# Nanobody variants against a Pasteurellaceae RelE toxin-like protein

The target is annotated as an addiction module antitoxin/putative RelE toxin-like protein of a Pasteurellaceae plasmid stabilization system.

Target sequence: MLQLSPTNAYKRDFKKIASELMASAEYIEVMYCLMHQLPLAEKYKDHPLQGELQGFRDCHIKPDLVLIYAVENNLLRLVRLGSHSELFG

Starting nanobody, numbered sequentially along the chain: QVQLQESGGGLVQAGGSLRLSCAASGRTSSASANAWFRQTPGKEREFVAAIISSSGRTLYADSVKGRLTISRGNAKNTVSLQMNVLKPDDTAVYYCAAIFMNEVNIEIYWGQGTQVTVSS

A model of the two together, with the target as the first chain:
Amino acid sequence: MLQLSPTNAYKRDFKKIASELMASAEYIEVMYCLMHQLPLAEKYKDHPLQGELQGFRDCHIKPDLVLIYAVENNLLRLVRLGSHSELFG
Amino acid sequence: QVQLQESGGGLVQAGGSLRLSCAASGRTSSASANAWFRQTPGKEREFVAAIISSSGRTLYADSVKGRLTISRGNAKNTVSLQMNVLKPDDTAVYYCAAIFMNEVNIEIYWGQGTQVTVSS
């Protein structure tokens, strides 16, 4: 099981939507799968990022709720959490 | 600490029903969600269903939608999984879980598991 390694940006992102996120079984399922390195269901659209974000992955906890993460040295690095426009816009 | 105990497992013929129950003791307040997972030999535990404490919202794995229902039980600090139209593929050890989460950590407490066996 991977250890969580959230960035300060992720922690701020989480706090902005904490109540909504704690009401999200999708977040629980995604986090469980990532921590155990299990495949995510197709609906989560997990895929690698390119360019400046090469080495990171993007998955969609909800259609407009994106998690940017990486797996490195037994760590699940949690980089950002938010809408497409907030993270990429 | 949180201690969880599942009950209600057993042997049932395909198409049949079972109701699993999970009783929590110890620190029972403040869990973010309760969930059911299942495991067959040689595989990792897989998500089955969850219910969110604050909202009562539920989520189901695609393989069980429409057949399994998670709910809060009648007794204090219990969670139930109603299992209908059971298939041999549902054969597994079913684990109840209590989930505590915040921006830095996710803790999952597991029960001991209860065996469900669905014969053809």

All structures and binding changes here are computed predictions, not measurements.

## R57D, N105L and I106Q

Do R57D, N105L and I106Q sacrifice binding strength?

Prediction: No, strength is preserved. In the binder's CDR2, D57 removes a positive charge near target K62. In CDR3, L105 settles against target L4, while polar Q106 keeps target M31 but loses L4 and M35. Gains and losses may cancel. The starting design remains the reference, which each variant builds on and is compared with until one improves on it.

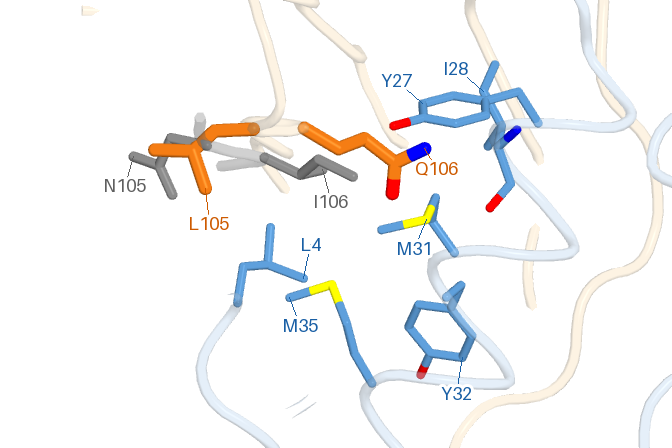
I106Q and N105L near target L4, M31 and M35, with old side chains gray, new ones orange and target residues blue. The close-ups each come from a single predicted structure, whose polar contacts are dashed; the text follows the consensus of the predictions, so the two can differ.

## E103V

Is binding lost with E103V?

Prediction: No, it's preserved. Valine gives up this CDR3 position's salt bridge to target K15, but keeps K11 and F14 and adds Y10 on the same helix. Nonpolar contact may compensate for the lost charge pair.

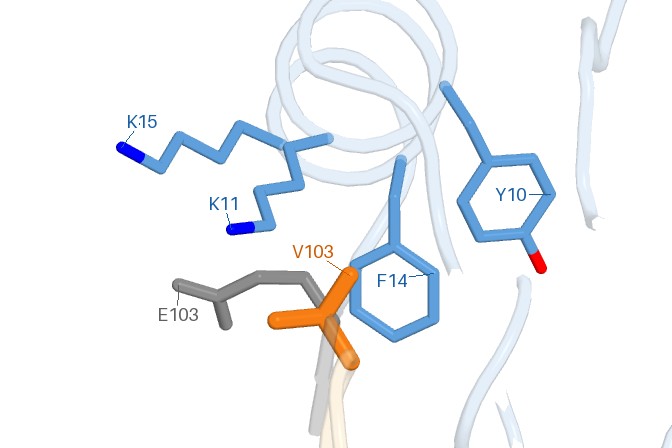
E103V beside target Y10, K11, F14 and K15.

## I52F

Does I52F make this binder a better binder?

Prediction: No, a worse one. The binder's I52 rests against target A23, S24 and A25, and with phenylalanine the complex cannot be modelled reliably. The ring may be too bulky so near the target's backbone.

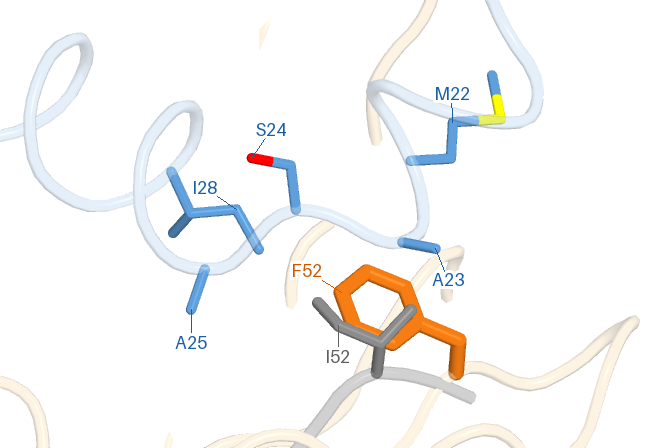
I52F beside target A23, S24 and A25.

## S32A

Does S32A sacrifice binding strength?

Prediction: No, strength is preserved. Serine and alanine both only graze target M22 from CDR1, so the hydroxyl seems dispensable. Binder I106 adds a contact with target Y27, to no evident benefit.

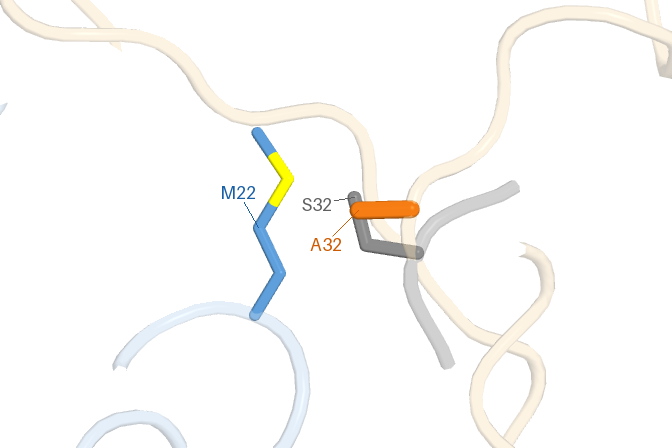
S32A near target M22.

## I52L, I106L and I108V

Is binding lost with I52L, I106L and I108V?

Prediction: No, it's preserved. Binder L52 keeps only target A23, L106 holds M31 and M35 but releases L4, and the shorter V108 scarcely reaches Y32. The salt bridge to target K15 also goes. The contacts don't explain why these losses are tolerated.

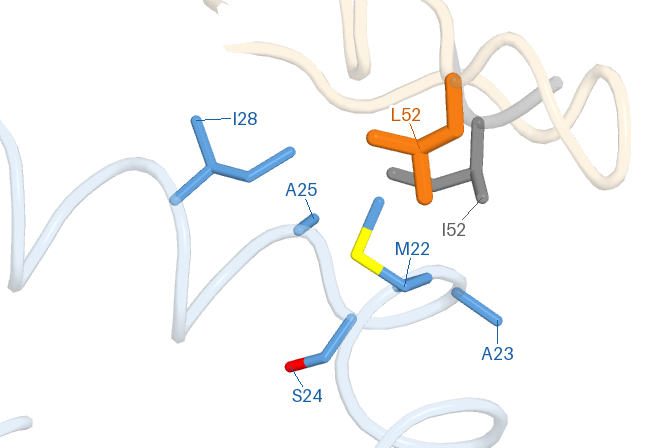
I52L beside target A23, S24 and A25.

## E103K, V104I and I108V

Do E103K, V104I and I108V make this binder a better binder?

Prediction: No, a worse one, with no dependable binding pose. Lysine replaces the glutamate paired with target K15 and may repel both K15 and K11. However, the other changes alter side chains that touched target K11 and Y32, so the cause is not isolated.

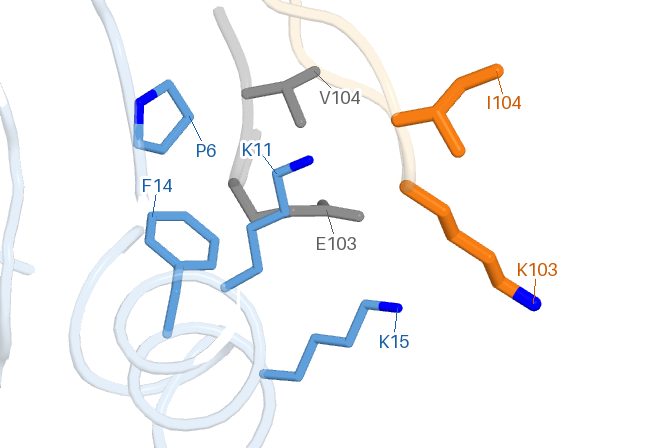
E103K and V104I near target K11, F14 and K15, with the variant laid onto the reference's pose.

## S55W, N102M and N105W

Do S55W, N102M and N105W sacrifice binding strength?

Prediction: Yes, strength is sacrificed. The original small, polar residues only brush target A23, F14 and L4, respectively. Their larger replacements may crowd the edge of the interface, though the modelled complex is too uncertain to show where.

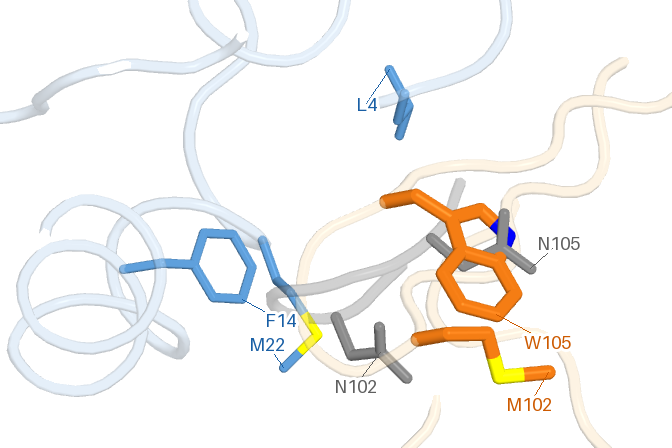
N105W and N102M near target L4, F14 and M22.

## I52T, I99R and V104L

Is binding lost with I52T, I99R and V104L?

Prediction: Yes, binding declines, and no trustworthy pose emerges. Arginine brings a charge to where binder I99 met the nonpolar target I28, a plausible cost. The changes facing target A23–A25 and K11 could also contribute.

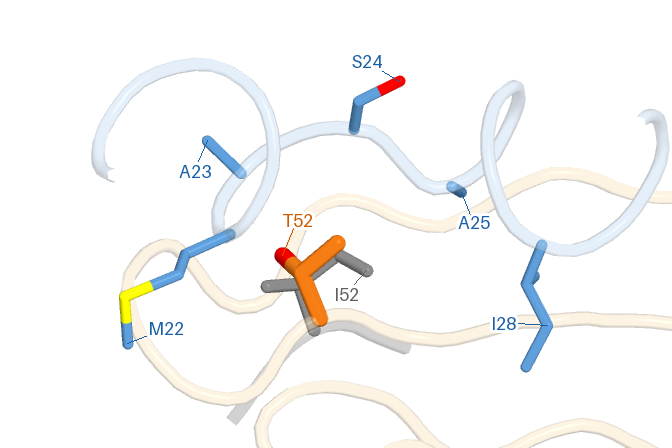
I52T beside target A23, S24, A25 and I28.

## A33F, I52Q and N102K

Do A33F, I52Q and N102K make this binder a better binder?

Prediction: No, it's no different. Where binder A33 hardly reached target I28, F33 covers I28 and M22–A25. Binder Q52 hydrogen-bonds to the target's M22 backbone, and K102 finds no lasting partner. The pose shifts, and binder E103 loses target K11, F14 and K15, perhaps offsetting the gains.

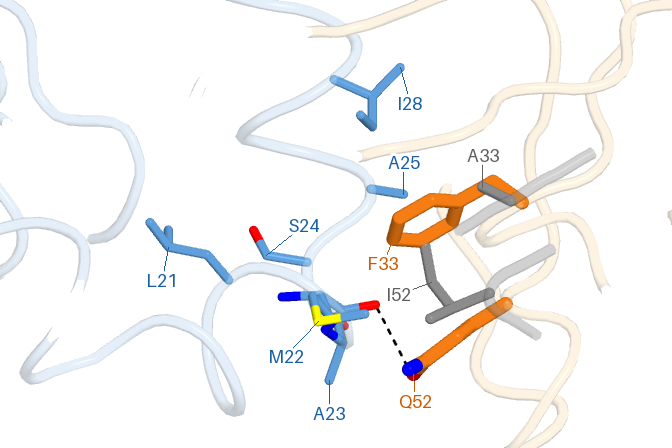
A33F and I52Q beside target M22–A25 and I28.

## S54L

Does S54L sacrifice binding strength?

Prediction: No, strength is preserved. This CDR2 serine skims target M22 and A23, and leucine makes no stable contact, suggesting a peripheral position. A new salt bridge from binder R57 to target E26 brings no evident gain.

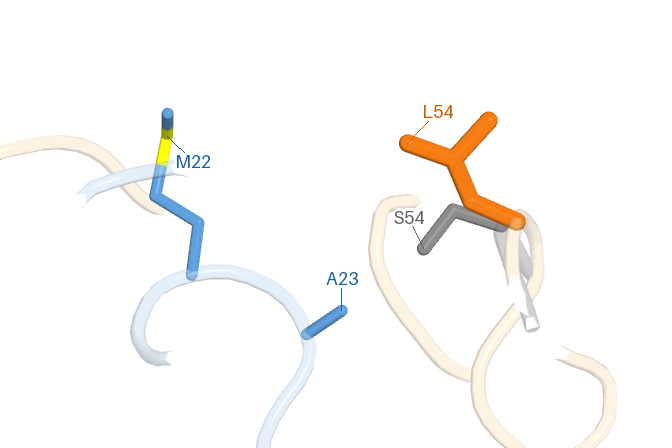
S54L near target M22 and A23.

## I106F

Is binding lost with I106F?

Prediction: No, it's gained, and by a large margin. In CDR3, phenylalanine keeps target M31 and M35 and trades L4, on a strand, for Y27 and I28. All four partners lie along one helix, whose nonpolar face a broad ring probably covers better than isoleucine can. This variant becomes the reference.

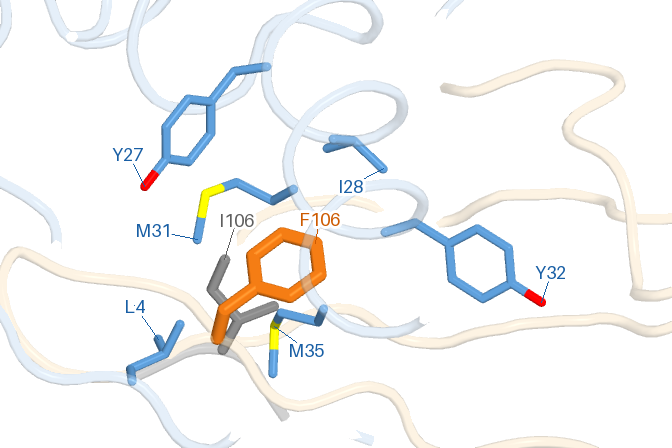
I106F among target L4, Y27, I28, M31 and M35.

## I108V

Does I108V make this binder a better binder?

Prediction: No, a worse one. One carbon shorter, valine loses hold of target Y32, and the backbone hydrogen bond linking binder R45 to Y32 also disappears. Isoleucine's reach appears useful in this reference, although an earlier combination tolerated valine.

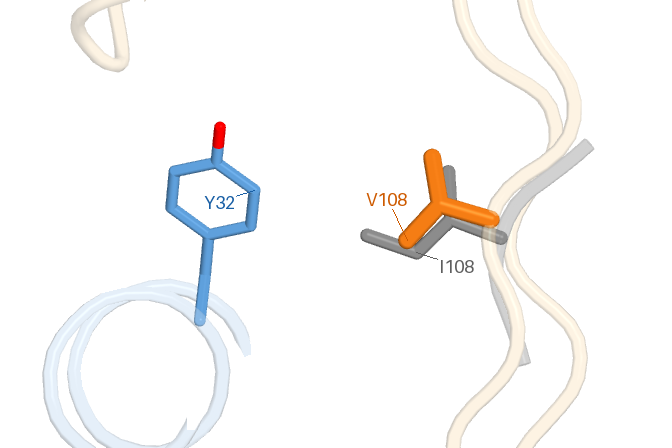
I108V beside target Y32.

## N102P

Does N102P sacrifice binding strength?

Prediction: Yes, a great deal of strength is sacrificed. Asparagine only grazes target F14, so the trouble is more likely proline's constraint on the CDR3 backbone. The neighbors fit that reading: binder M101 loses target I28 and E103 loses K11, while V104 picks up Y10 and F14.

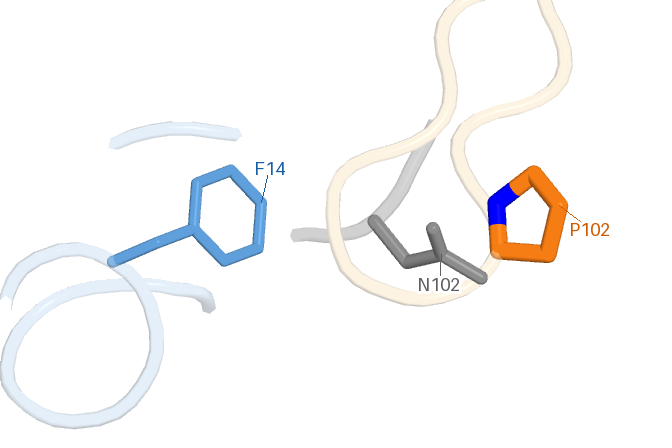
N102P near target F14.

## R57K

Is binding lost with R57K?

Prediction: No, it's preserved. Lysine stays positive but rests on target A23, whereas arginine lay near the like-charged K62. That repulsion seems to matter little.

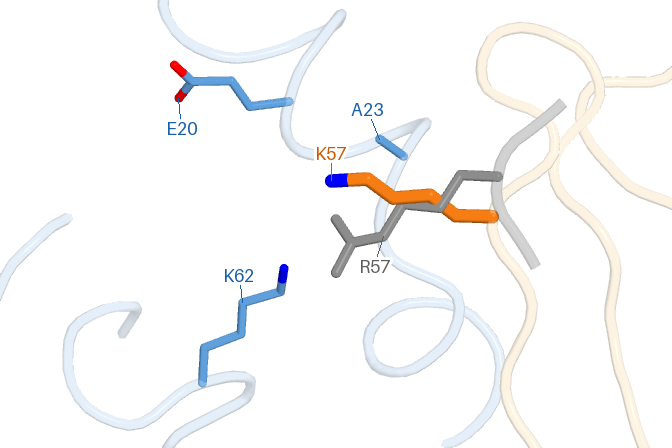
R57K near target E20, A23 and K62.

## I52F alongside F106

Does I52F make the F106 binder a better binder?

Prediction: No, a much worse one. The ring adds target M22 and I28 to A23 and S24, but binder R45 loses its hydrogen bond with target Y32, and binder L59 loses target E26. Bulk here may disturb the wider fit, so touching more residues need not help.

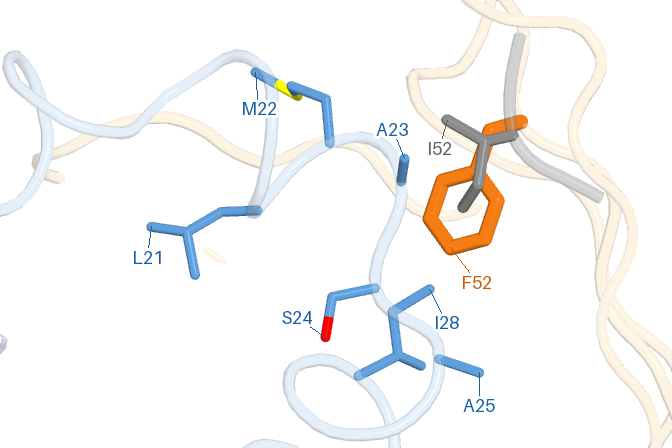
I52F among target M22, A23, S24 and I28.

## N102E, V104Q and F106L

Do N102E, V104Q and F106L sacrifice binding strength?

Prediction: Yes, strength falls sharply, and no credible pose remains. Leucine removes the ring from the target's Y27–M35 patch, a likely contributor given the effect of I106F. A new charge near target F14 and a polar side chain by P6 and K11 may add to the loss.

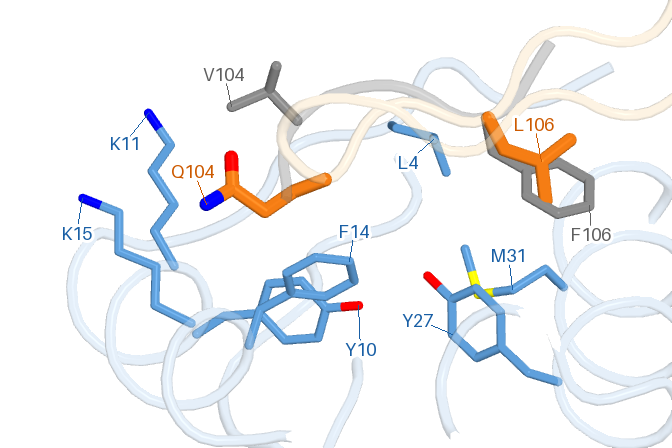
F106L and V104Q near target K11, Y27 and M31.

## S29D, I52V and E103V

Is binding lost with S29D, I52V and E103V?

Prediction: Yes, binding declines. Binder position 29 stays clear of the target, V52 trades target S24 for A25, and V103 again exchanges the K15 salt bridge for Y10. E103V alone was neutral in the starting design, and the contacts single out no cause.

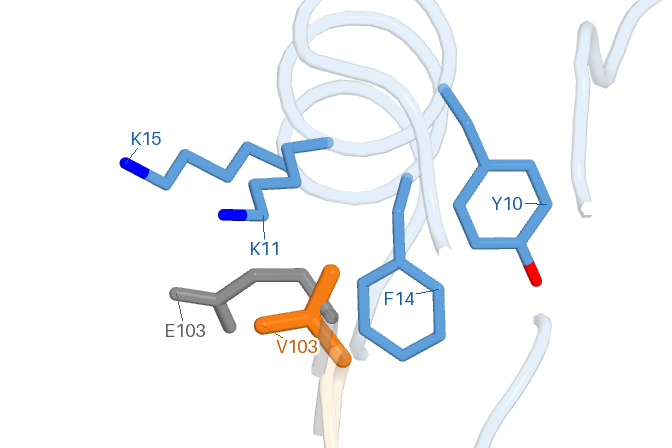
E103V beside target Y10, K11, F14 and K15.

## I52N, L59M and I108V

Do I52N, L59M and I108V make this binder a better binder?

Prediction: No, it's no different. Binder N52 keeps only target A23, and M59 covers target A25 and E26 as leucine did. V108 again loses target Y32, as does binder R45. The CDR2 changes may make up for this, but the contacts don't show how.

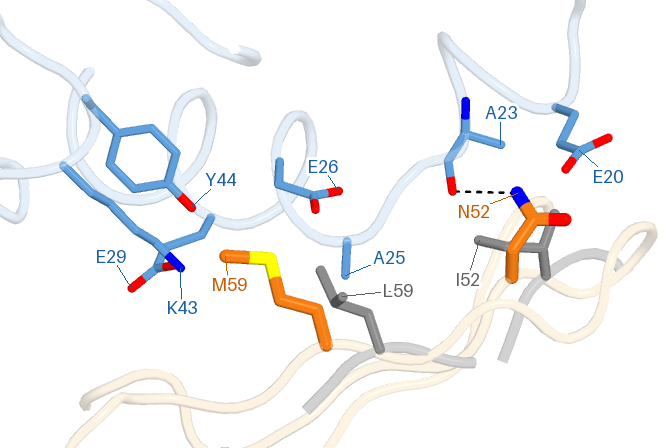
I52N and L59M near target A23, A25 and E26.

## A33Y, V104Y and N105S

Do A33Y, V104Y and N105S sacrifice binding strength?

Prediction: No, strength improves greatly. Replacing an alanine that hardly met target I28, Y33 lies against I28 and M22 and hydrogen-bonds to the M22 backbone. Binder Y104 keeps target K11 but loses P6, while S105, like asparagine, only brushes L4.

The pose shifts, bringing binder F47, L59 and M101 onto target I28, A23 and M31, respectively, and breaking the hydrogen bond between binder R45 and target Y32. Tyrosine's pairing of ring and hydroxyl plausibly suits position 33, but the gain belongs to the three changes together. This variant becomes the reference.

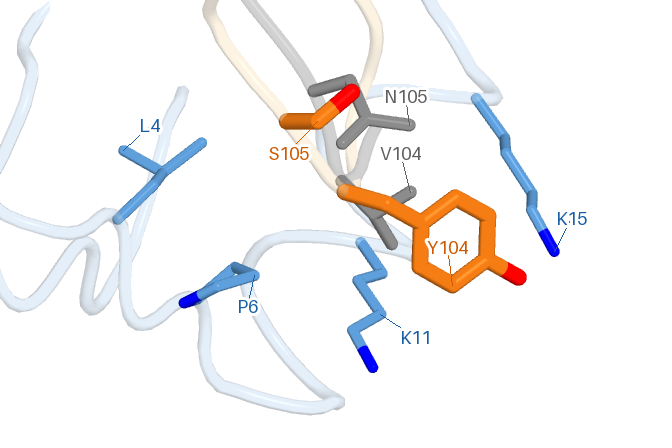
V104Y and N105S near target L4, P6 and K11.

## What the predictions favor against this target

The best design carries A33Y, V104Y, N105S and I106F, and is predicted to bind far better than the start, with a confidently modelled interface.

Final sequence: QVQLQESGGGLVQAGGSLRLSCAASGRTSSASYNAWFRQTPGKEREFVAAIISSSGRTLYADSVKGRLTISRGNAKNTVSLQMNVLKPDDTAVYYCAAIFMNEYSFEIYWGQGTQVTVSS

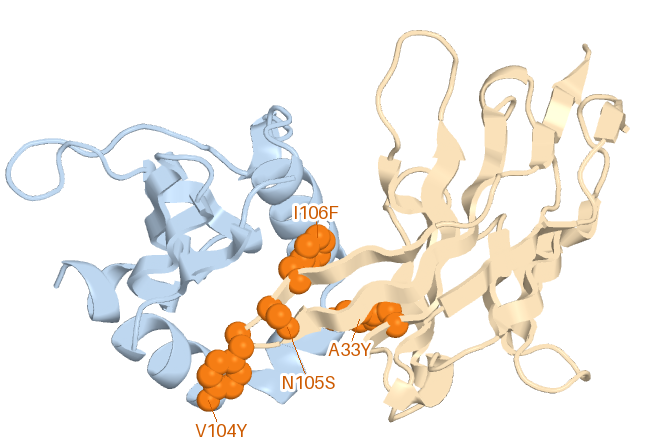
The final complex, with the target pale blue, the binder pale orange and side chains that differ from the start as orange spheres.

The predictions favor nonpolar and aromatic coverage of the target helix bearing Y27, I28, M31, Y32 and M35. The clearest preference is phenylalanine at binder position 106, which ends up against target M1, M31 and M35. Binder M101 covers target Y27 and M31, while framework F37 and W110 meet Y32, and F47 meets A25, I28 and E29.

Around that core, the favored combination puts tyrosines at binder positions 33 and 104, facing target M22 and K11. Medium-sized side chains at 52 and 59 rest on target A23. Binder E103 lies along target K11, F14 and K15, though its charge is not always needed, and binder D62 forms a salt bridge with target K43.

The predictions argue against phenylalanine at binder position 52, proline at 102 and, depending on context, shortening I108. Positive charges at 99 or 103 and added bulk at 55, 102 and 105 together are also suspect, but were tried only alongside other changes.